User: A lone tryptophan sits on a strand in the binding site of my target, small nuclear ribonucleoprotein E from Protostomia. I have an 89-residue minibinder against it.

The target sequence: MAYQGANQKVQKVMVQPINLIFRYLQNRTRVSVWLYENVNTRIEGHIVGFDEYMNLVLADAAEVHVKRGTTKNVGTIMLKGDNITLIQSKEVPVAVPAATASSS

The starting binder: PNYEILGIIPLAGGSDDIVLIPKKKGPNQEIKREILKEMAEKMSKVAEKSAKEIAKAGSNEERLEIYERAVEEMEKIAEKALEELIKYQ

Structure prediction before any mutation:
């Protein structure tokens, strides 16, 4: 009876940040990390380690200089969690499933 | 943990964005928190609008276009919020 109309509620309520980071690590998802006190530089890479303080280890990492439009490869680095404001996936999907769009 | 999660923005196609702020960062922390909280709320509204548009799209190409526009809009929201944030360093 209550299964209609809200097929994404479980994702919005039950998703924990650590579970998302675990998923990124398991899938080697490339992420873009926006820095708390540095708006001109983002760090891209795939997560190969993290801890409970949100310190991240990124492999194949690059410094992306937003205003200059340049990129500098920096190898494997650790980002301190207190410098992180936004973590976003940089993976461009091949397909966007209609199933998440079945709610009316 | 020494951070606060201000938002998790799920977008169809597997892009989940996480907005966070470090705890106990200084005298302007409440203003910074509010700026980032508003950022997360605006990004969430874009994601919700995009999900409804994707539901009505007739092809994967159309769904992908909607997805990419949503990502661009969310990045513009984040850029503006971070530019505001640095005024309070």
């Amino acid at each position: 009876m209550a299964y209609q109309g809200a097929n994404q509620k479980v994702q919005k309520v039950m998703v924990q940040p650590i579970n998302l980071i675990f998923r990124y690590l398991q899938n080697r998802t490339r992420v873009s990390v926006w820095l708390y006190e540095n708006v001109n530089t983002r760090i891209e890479g795939h997560i190969v380690g993290f801890d409970e303080y949100m310190n991240l280890v990124l492999a194949d990492a690059a410094e992306v200089h937003v205003k200059r439009g340049t990129t500098k490869n920096v190898g494997t680095i650790m980002l301190k969690g207190d410098n992180i404001t936004l973590i976003q996936s940089k993976e461009v999907p091949v397909a966007v499933p209609a199933a998440t769009a079945s709610s009316s | 943990p020494n951070y606060e999660i201000l938002g998790i923005i799920p977008l169809a196609g597997g892009s989940d964005d996480i907005v966070l702020i470090p705890k106990k960062k200084g005298p302007n922390q409440e203003i910074k928190r509010e700026i980032l909280k508003e950022m997360a709320e605006k990004m969430s509204k874009v994601a919700e609008k995009s999900a409804k548009e994707i539901a009505k799209a007739g092809s994967n190409e159309e769904r992908l276009e909607i997805y990419e526009r949503a990502v661009e809009e969310m990045e513009k929201i984040a850029e503006k919020a971070l530019e505001e944030l640095i005024k309070y360093q």

How do they meet?

Reply: The binder's second helix covers that tryptophan, Trp34, and reaches the target's tail around Val96, while its second strand pairs with the target's backbone at Thr85 and Ile87. Every structure and outcome here is a prediction, with no binding measurement behind it.

User: Each candidate puts substitutions into the working design, the best binder so far, and is compared with it. Which way does valine in place of Ile5 shift affinity?

Reply: Neither way; predicted affinity is about unchanged. Both side chains reach from the binder's first strand to target Pro17, so the extra carbon seems dispensable. The starting binder remains the working design.

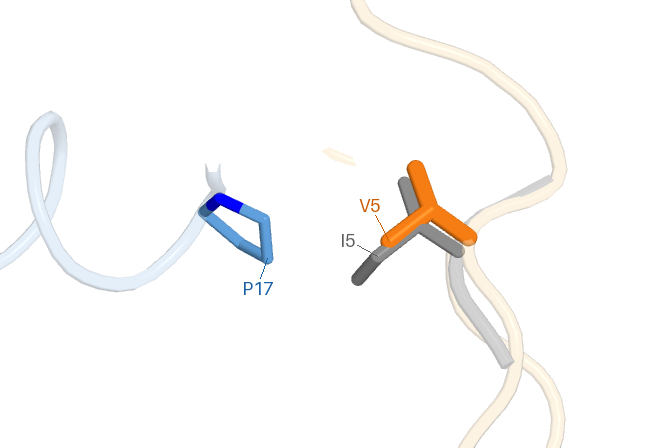
Valine in place of Ile5 beside target Pro17, with the old side chain gray, the new one orange and target residues blue. Each close-up shows one of several predicted models, with close polar atoms joined by dashes; only those that persist from model to model count as bonds in the text.

User: How is binding affected by proline in place of Ile18 plus glutamine in place of Arg63?

Reply: Very negatively, in the prediction. Binder Ile18 normally pairs with target Ile87, and binder Arg63 hydrogen-bonds to the backbone of target Val96. Proline lacks an amide hydrogen and could disrupt strand pairing, but this candidate cannot be placed reliably, and neither substitution can be singled out.

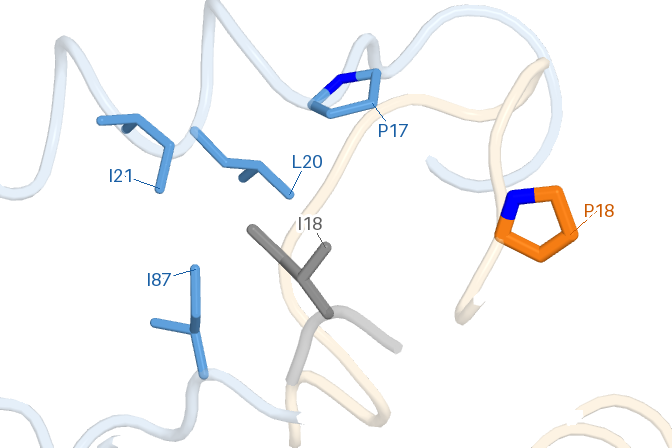
Proline in place of Ile18, laid onto the earlier pose near target Leu20, Ile21 and Ile87.

User: Does asparagine in place of Asp17 make the binder stickier?

Reply: Yes, it is predicted to be stickier. Aspartate rests against target Gln88, whereas asparagine hydrogen-bonds to it and touches target Leu86. Binder Gly14 and Asp16 also gain backbone bonds to target Ser89, so the neutral amide may help extend the strand pairing. This becomes the working design.

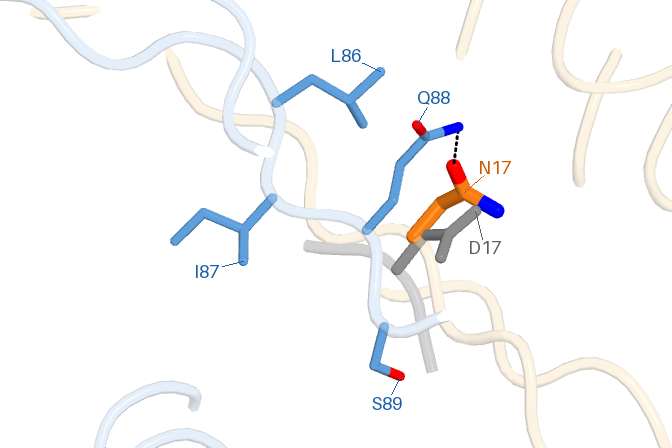
Asparagine in place of Asp17, with target Leu86, Gln88 and Ser89.

User: Does tryptophan in place of Ile18 tighten or loosen the modelled complex?

Reply: It loosens the modelled complex greatly. Isoleucine touches target Leu20; tryptophan keeps that contact and the strand pairing, and also reaches target Pro17, Ile21, Tyr24 and Met54. Those additions don't explain the loss, though the large ring may crowd the space between the target's helix and sheet.

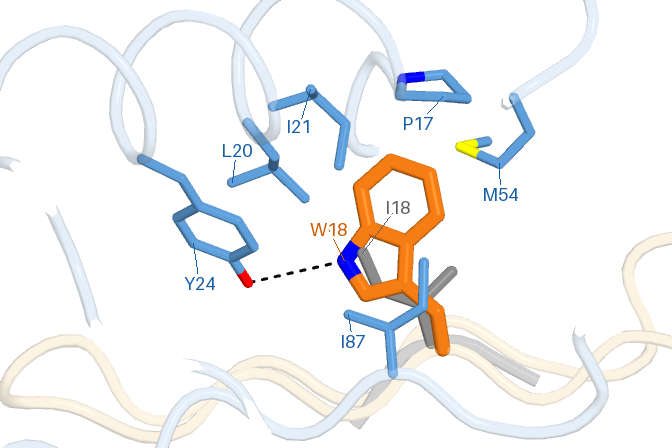
Tryptophan in place of Ile18, among target Pro17, Leu20, Ile21, Tyr24, Met54 and Ile87.

User: With tyrosine in place of Asp16, would the binder lose grip?

Reply: No, its expected grip stays about the same. This strand position gives up hydrogen bonds to target Ser89 and lays a ring against target Val15 and Leu20, plausibly an even trade. The working design keeps aspartate.

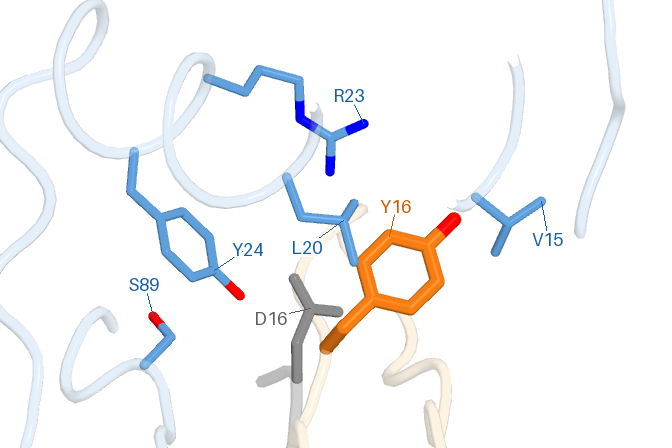
Tyrosine in place of Asp16, with target Val15, Leu20, Tyr24 and Ser89.

User: Predict how affinity shifts with isoleucine in place of Lys37 and phenylalanine in place of Tyr67.

Reply: Downward; predicted affinity drops. Phenylalanine still lies against Pro93 and Val96 in the target's tail but lacks the hydroxyl that bonds to the backbone of target Glu91. That may be the cost, although binder position 37, which has no lasting target contact either way, could contribute.

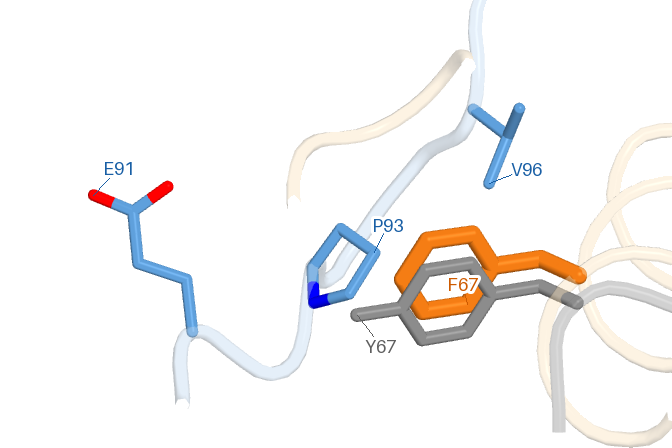
Phenylalanine in place of Tyr67, with target Glu91, Pro93 and Val96.

User: How does asparagine in place of Ala51 affect binding?

Reply: Negatively, by the computation. This first-helix alanine only grazes target Thr100, and asparagine finds no stable partner. Binder Asp16 also loses hydrogen bonds. The local contacts explain little; perhaps asparagine suits the helix less well.

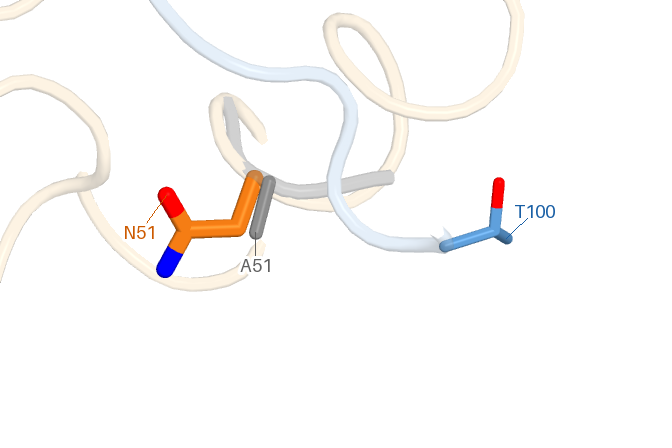
Asparagine in place of Ala51, near target Thr100.

User: Is the binder stickier with isoleucine in place of both Tyr3 and Leu20?

Reply: No, it is predicted to be far less sticky. Binder position 3 keeps target Met54 but loses target Tyr53, while position 20 stays paired with target Thr85 but loses a further hydrogen bond to it. Either the missing aromatic contact or the altered branching could be responsible.

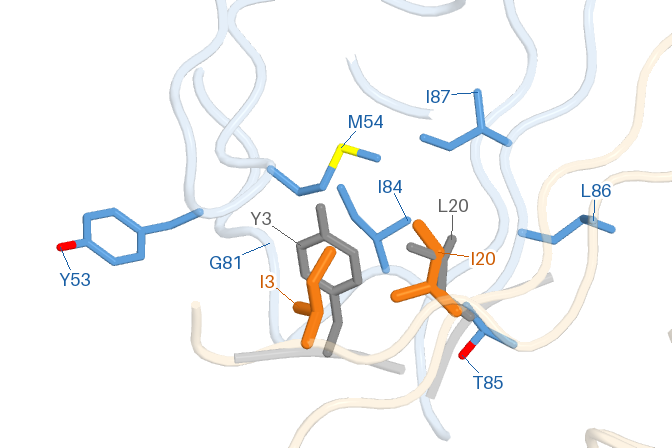
Isoleucine in place of Tyr3 and Leu20, with target Tyr53, Met54, Thr85 and Ile87.

User: Does isoleucine in place of Asn60 tighten or loosen the complex?

Reply: It loosens the computed complex. Asparagine, on the second helix, hydrogen-bonds to the backbone of target Val94 and Val96. Isoleucine's side chain cannot, and merely brushes Val94. Binder Arg63 loses its bond to the tail too, suggesting that the amide helps hold this loop in position.

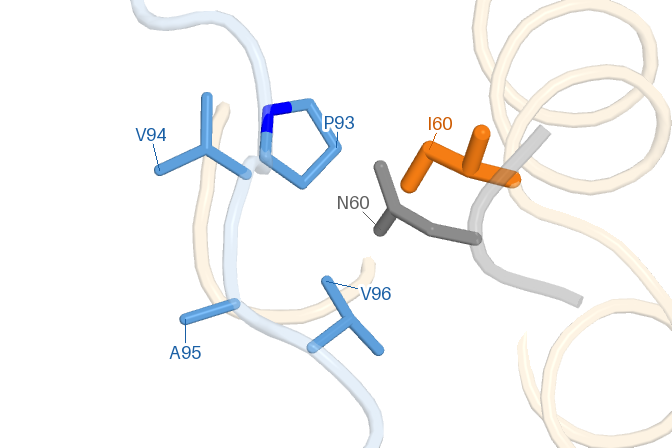
Isoleucine in place of Asn60, beside target Val94, Ala95 and Val96.

User: Would it lose grip with tyrosine in place of Asn60?

Reply: Yes, its grip is expected to loosen. The ring leans on target Val94 without making asparagine's hydrogen bonds, and binder Leu64 parts from target Val96. Bulk appears a poor replacement for a short amide facing exposed backbone.

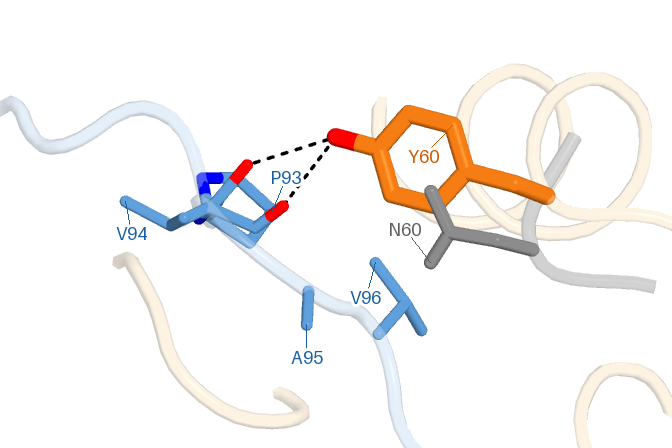
Tyrosine in place of Asn60, along target Pro93 to Val96.

User: Where does affinity go with tyrosine in place of Gln29 and phenylalanine in place of Ala78?

Reply: Predicted affinity hardly moves. Phenylalanine keeps alanine's contact with target Trp34 and adds target Leu86 and Gln88, while tyrosine forfeits glutamine's hydrogen bond to target Tyr36. The effects may cancel, or both may be small. Neither substitution is kept.

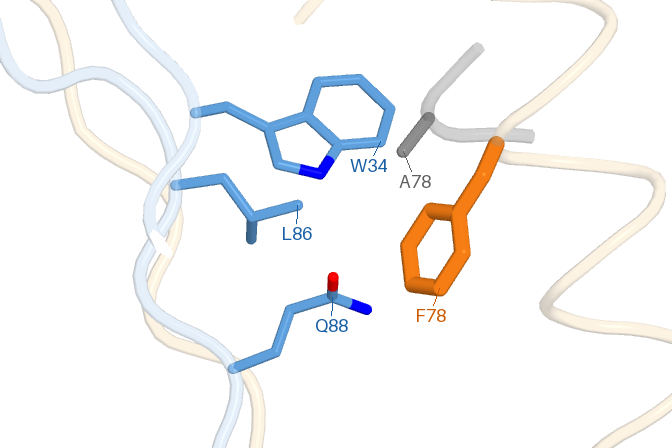
Phenylalanine in place of Ala78, with target Trp34, Leu86 and Gln88.

User: How is binding affected by isoleucine in place of Pro22?

Reply: Predicted binding suffers badly. Proline, on the second strand, sits against target Tyr36 and Asp82. Isoleucine instead meets target Ile84 and pairs with target Thr85; the binder shifts, and its Gly14 and Asp16 lose bonds to target Ser89. Proline may help keep the strands aligned.

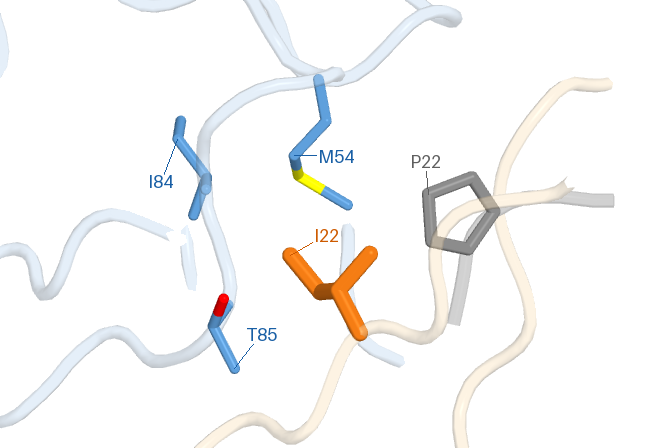
Isoleucine in place of Pro22, with the old binder laid onto the new pose near target Met54, Ile84 and Thr85.

User: Does glutamine in place of Pro22 make it stickier?

Reply: No, less sticky in the model. Glutamine retains proline's contact with target Asp82 but not with target Tyr36. The compact, rigid proline probably fits that aromatic ring better than a flexible polar chain does.

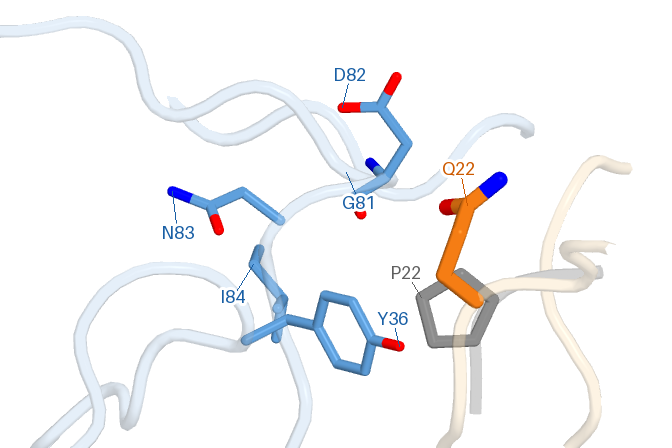
Glutamine in place of Pro22, with target Tyr36 and Asp82.

User: Is the complex tighter or looser with phenylalanine in place of Leu82?

Reply: The modelled complex is tighter. From the second helix, both residues touch target Trp34, Val39 and Thr85, so the gain may come from a broader aromatic surface covering the same patch. Phenylalanine joins Asn17 in the working design.

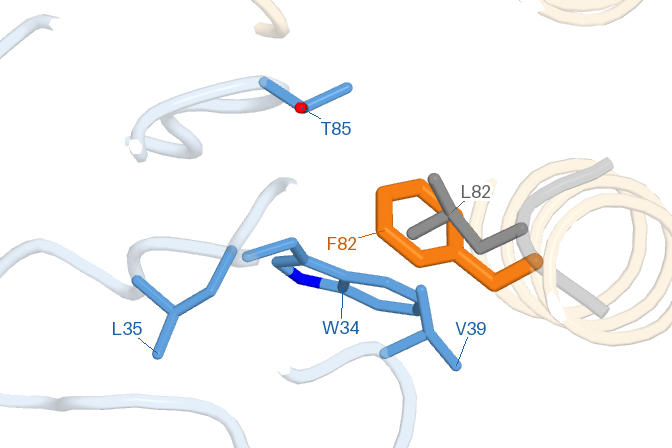
Phenylalanine in place of Leu82, with target Trp34, Val39 and Thr85.

User: Would the binder lose grip with tyrosine in place of Asp16 and tryptophan in place of Pro22?

Reply: Yes, its predicted grip loosens sharply. Tyrosine again drops the bonds to target Ser89, and tryptophan leaves target Tyr36 for target Tyr53 and Gly81. The earlier single substitutions point toward losing proline as the cause, though this pair cannot prove it.

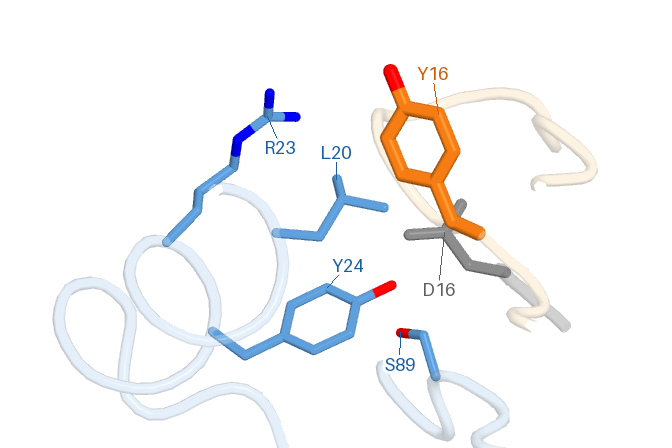
Tyrosine in place of Asp16, near target Leu20, Tyr24 and Ser89.

User: Predict the affinity shift for valine in place of Ile5 with alanine in place of Ile86.

Reply: Upward; computed affinity rises. Valine still touches target Pro17, while alanine nearly gives up isoleucine's contact with target Val39, so the contacts don't account for the gain. Valine alone is neutral in the starting binder, which hints at the alanine without isolating it. Both enter the working design.

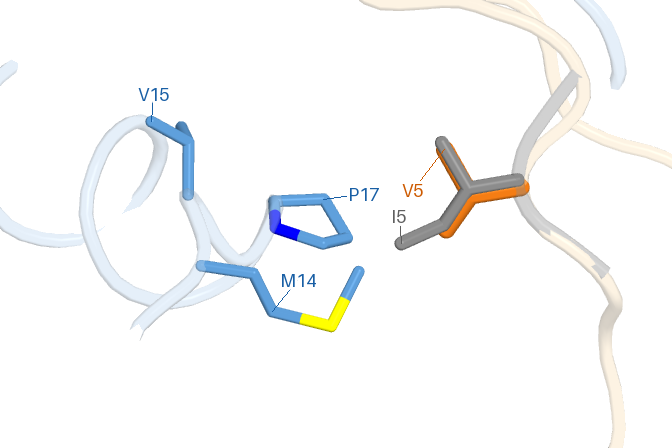
Valine in place of Ile5, with target Met14, Val15 and Pro17.

User: In this working design, how is binding affected by tyrosine in place of Asp16?

Reply: It isn't, really, according to the prediction. Contact with target Leu20 again replaces bonds to target Ser89, and binder Asn17 loses its bond to target Gln88. The exchange seems even, and aspartate stays.

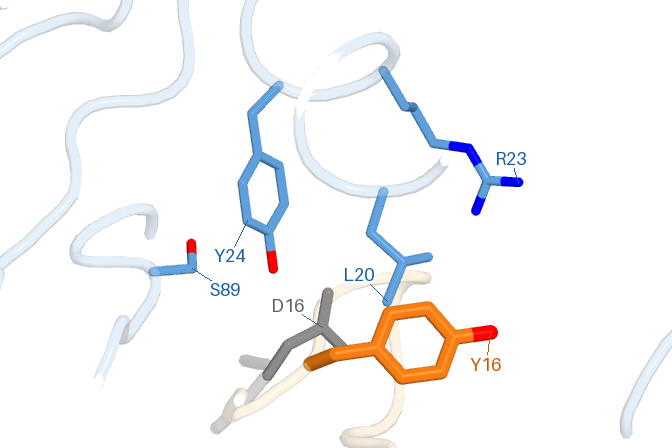
Tyrosine in place of Asp16, among target Leu20, Arg23, Tyr24 and Ser89.

User: Which candidate is best overall?

Reply: The one with valine in place of Ile5, asparagine in place of Asp17, phenylalanine in place of Leu82 and alanine in place of Ile86. Its predicted binding is far better than the starting binder's.

Its sequence: PNYEVLGIIPLAGGSDNIVLIPKKKGPNQEIKREILKEMAEKMSKVAEKSAKEIAKAGSNEERLEIYERAVEEMEKIAEKAFEELAKYQ

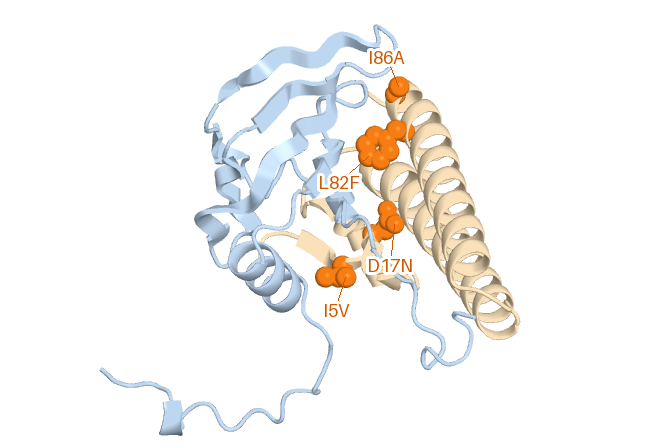
The whole final complex, target pale blue and binder pale orange, with side chains that differ from the start as orange spheres.

User: What does this target want from a binder?

Reply: The predictions favor a strand paired along target Thr85 to Ser89. On that binder strand they prefer a neutral amide at 17, a medium aliphatic side chain at 18 and proline at 22, while 16 accepts aspartate or tyrosine. They also favor an aromatic ring at binder position 82 against target Trp34, and a short hydrogen-bonding amide at binder position 60 against the tail's backbone. Less certainly, since the evidence comes from paired substitutions, they support binder Tyr3, Leu20, Tyr67 and Ala86.

On the binder, they disfavor tryptophan and probably proline at 18, replacing Pro22, bulky residues at 60 and asparagine at 51. Extra contact alone is a poor guide: the favored side chains fit their patch while leaving the strand pairing intact.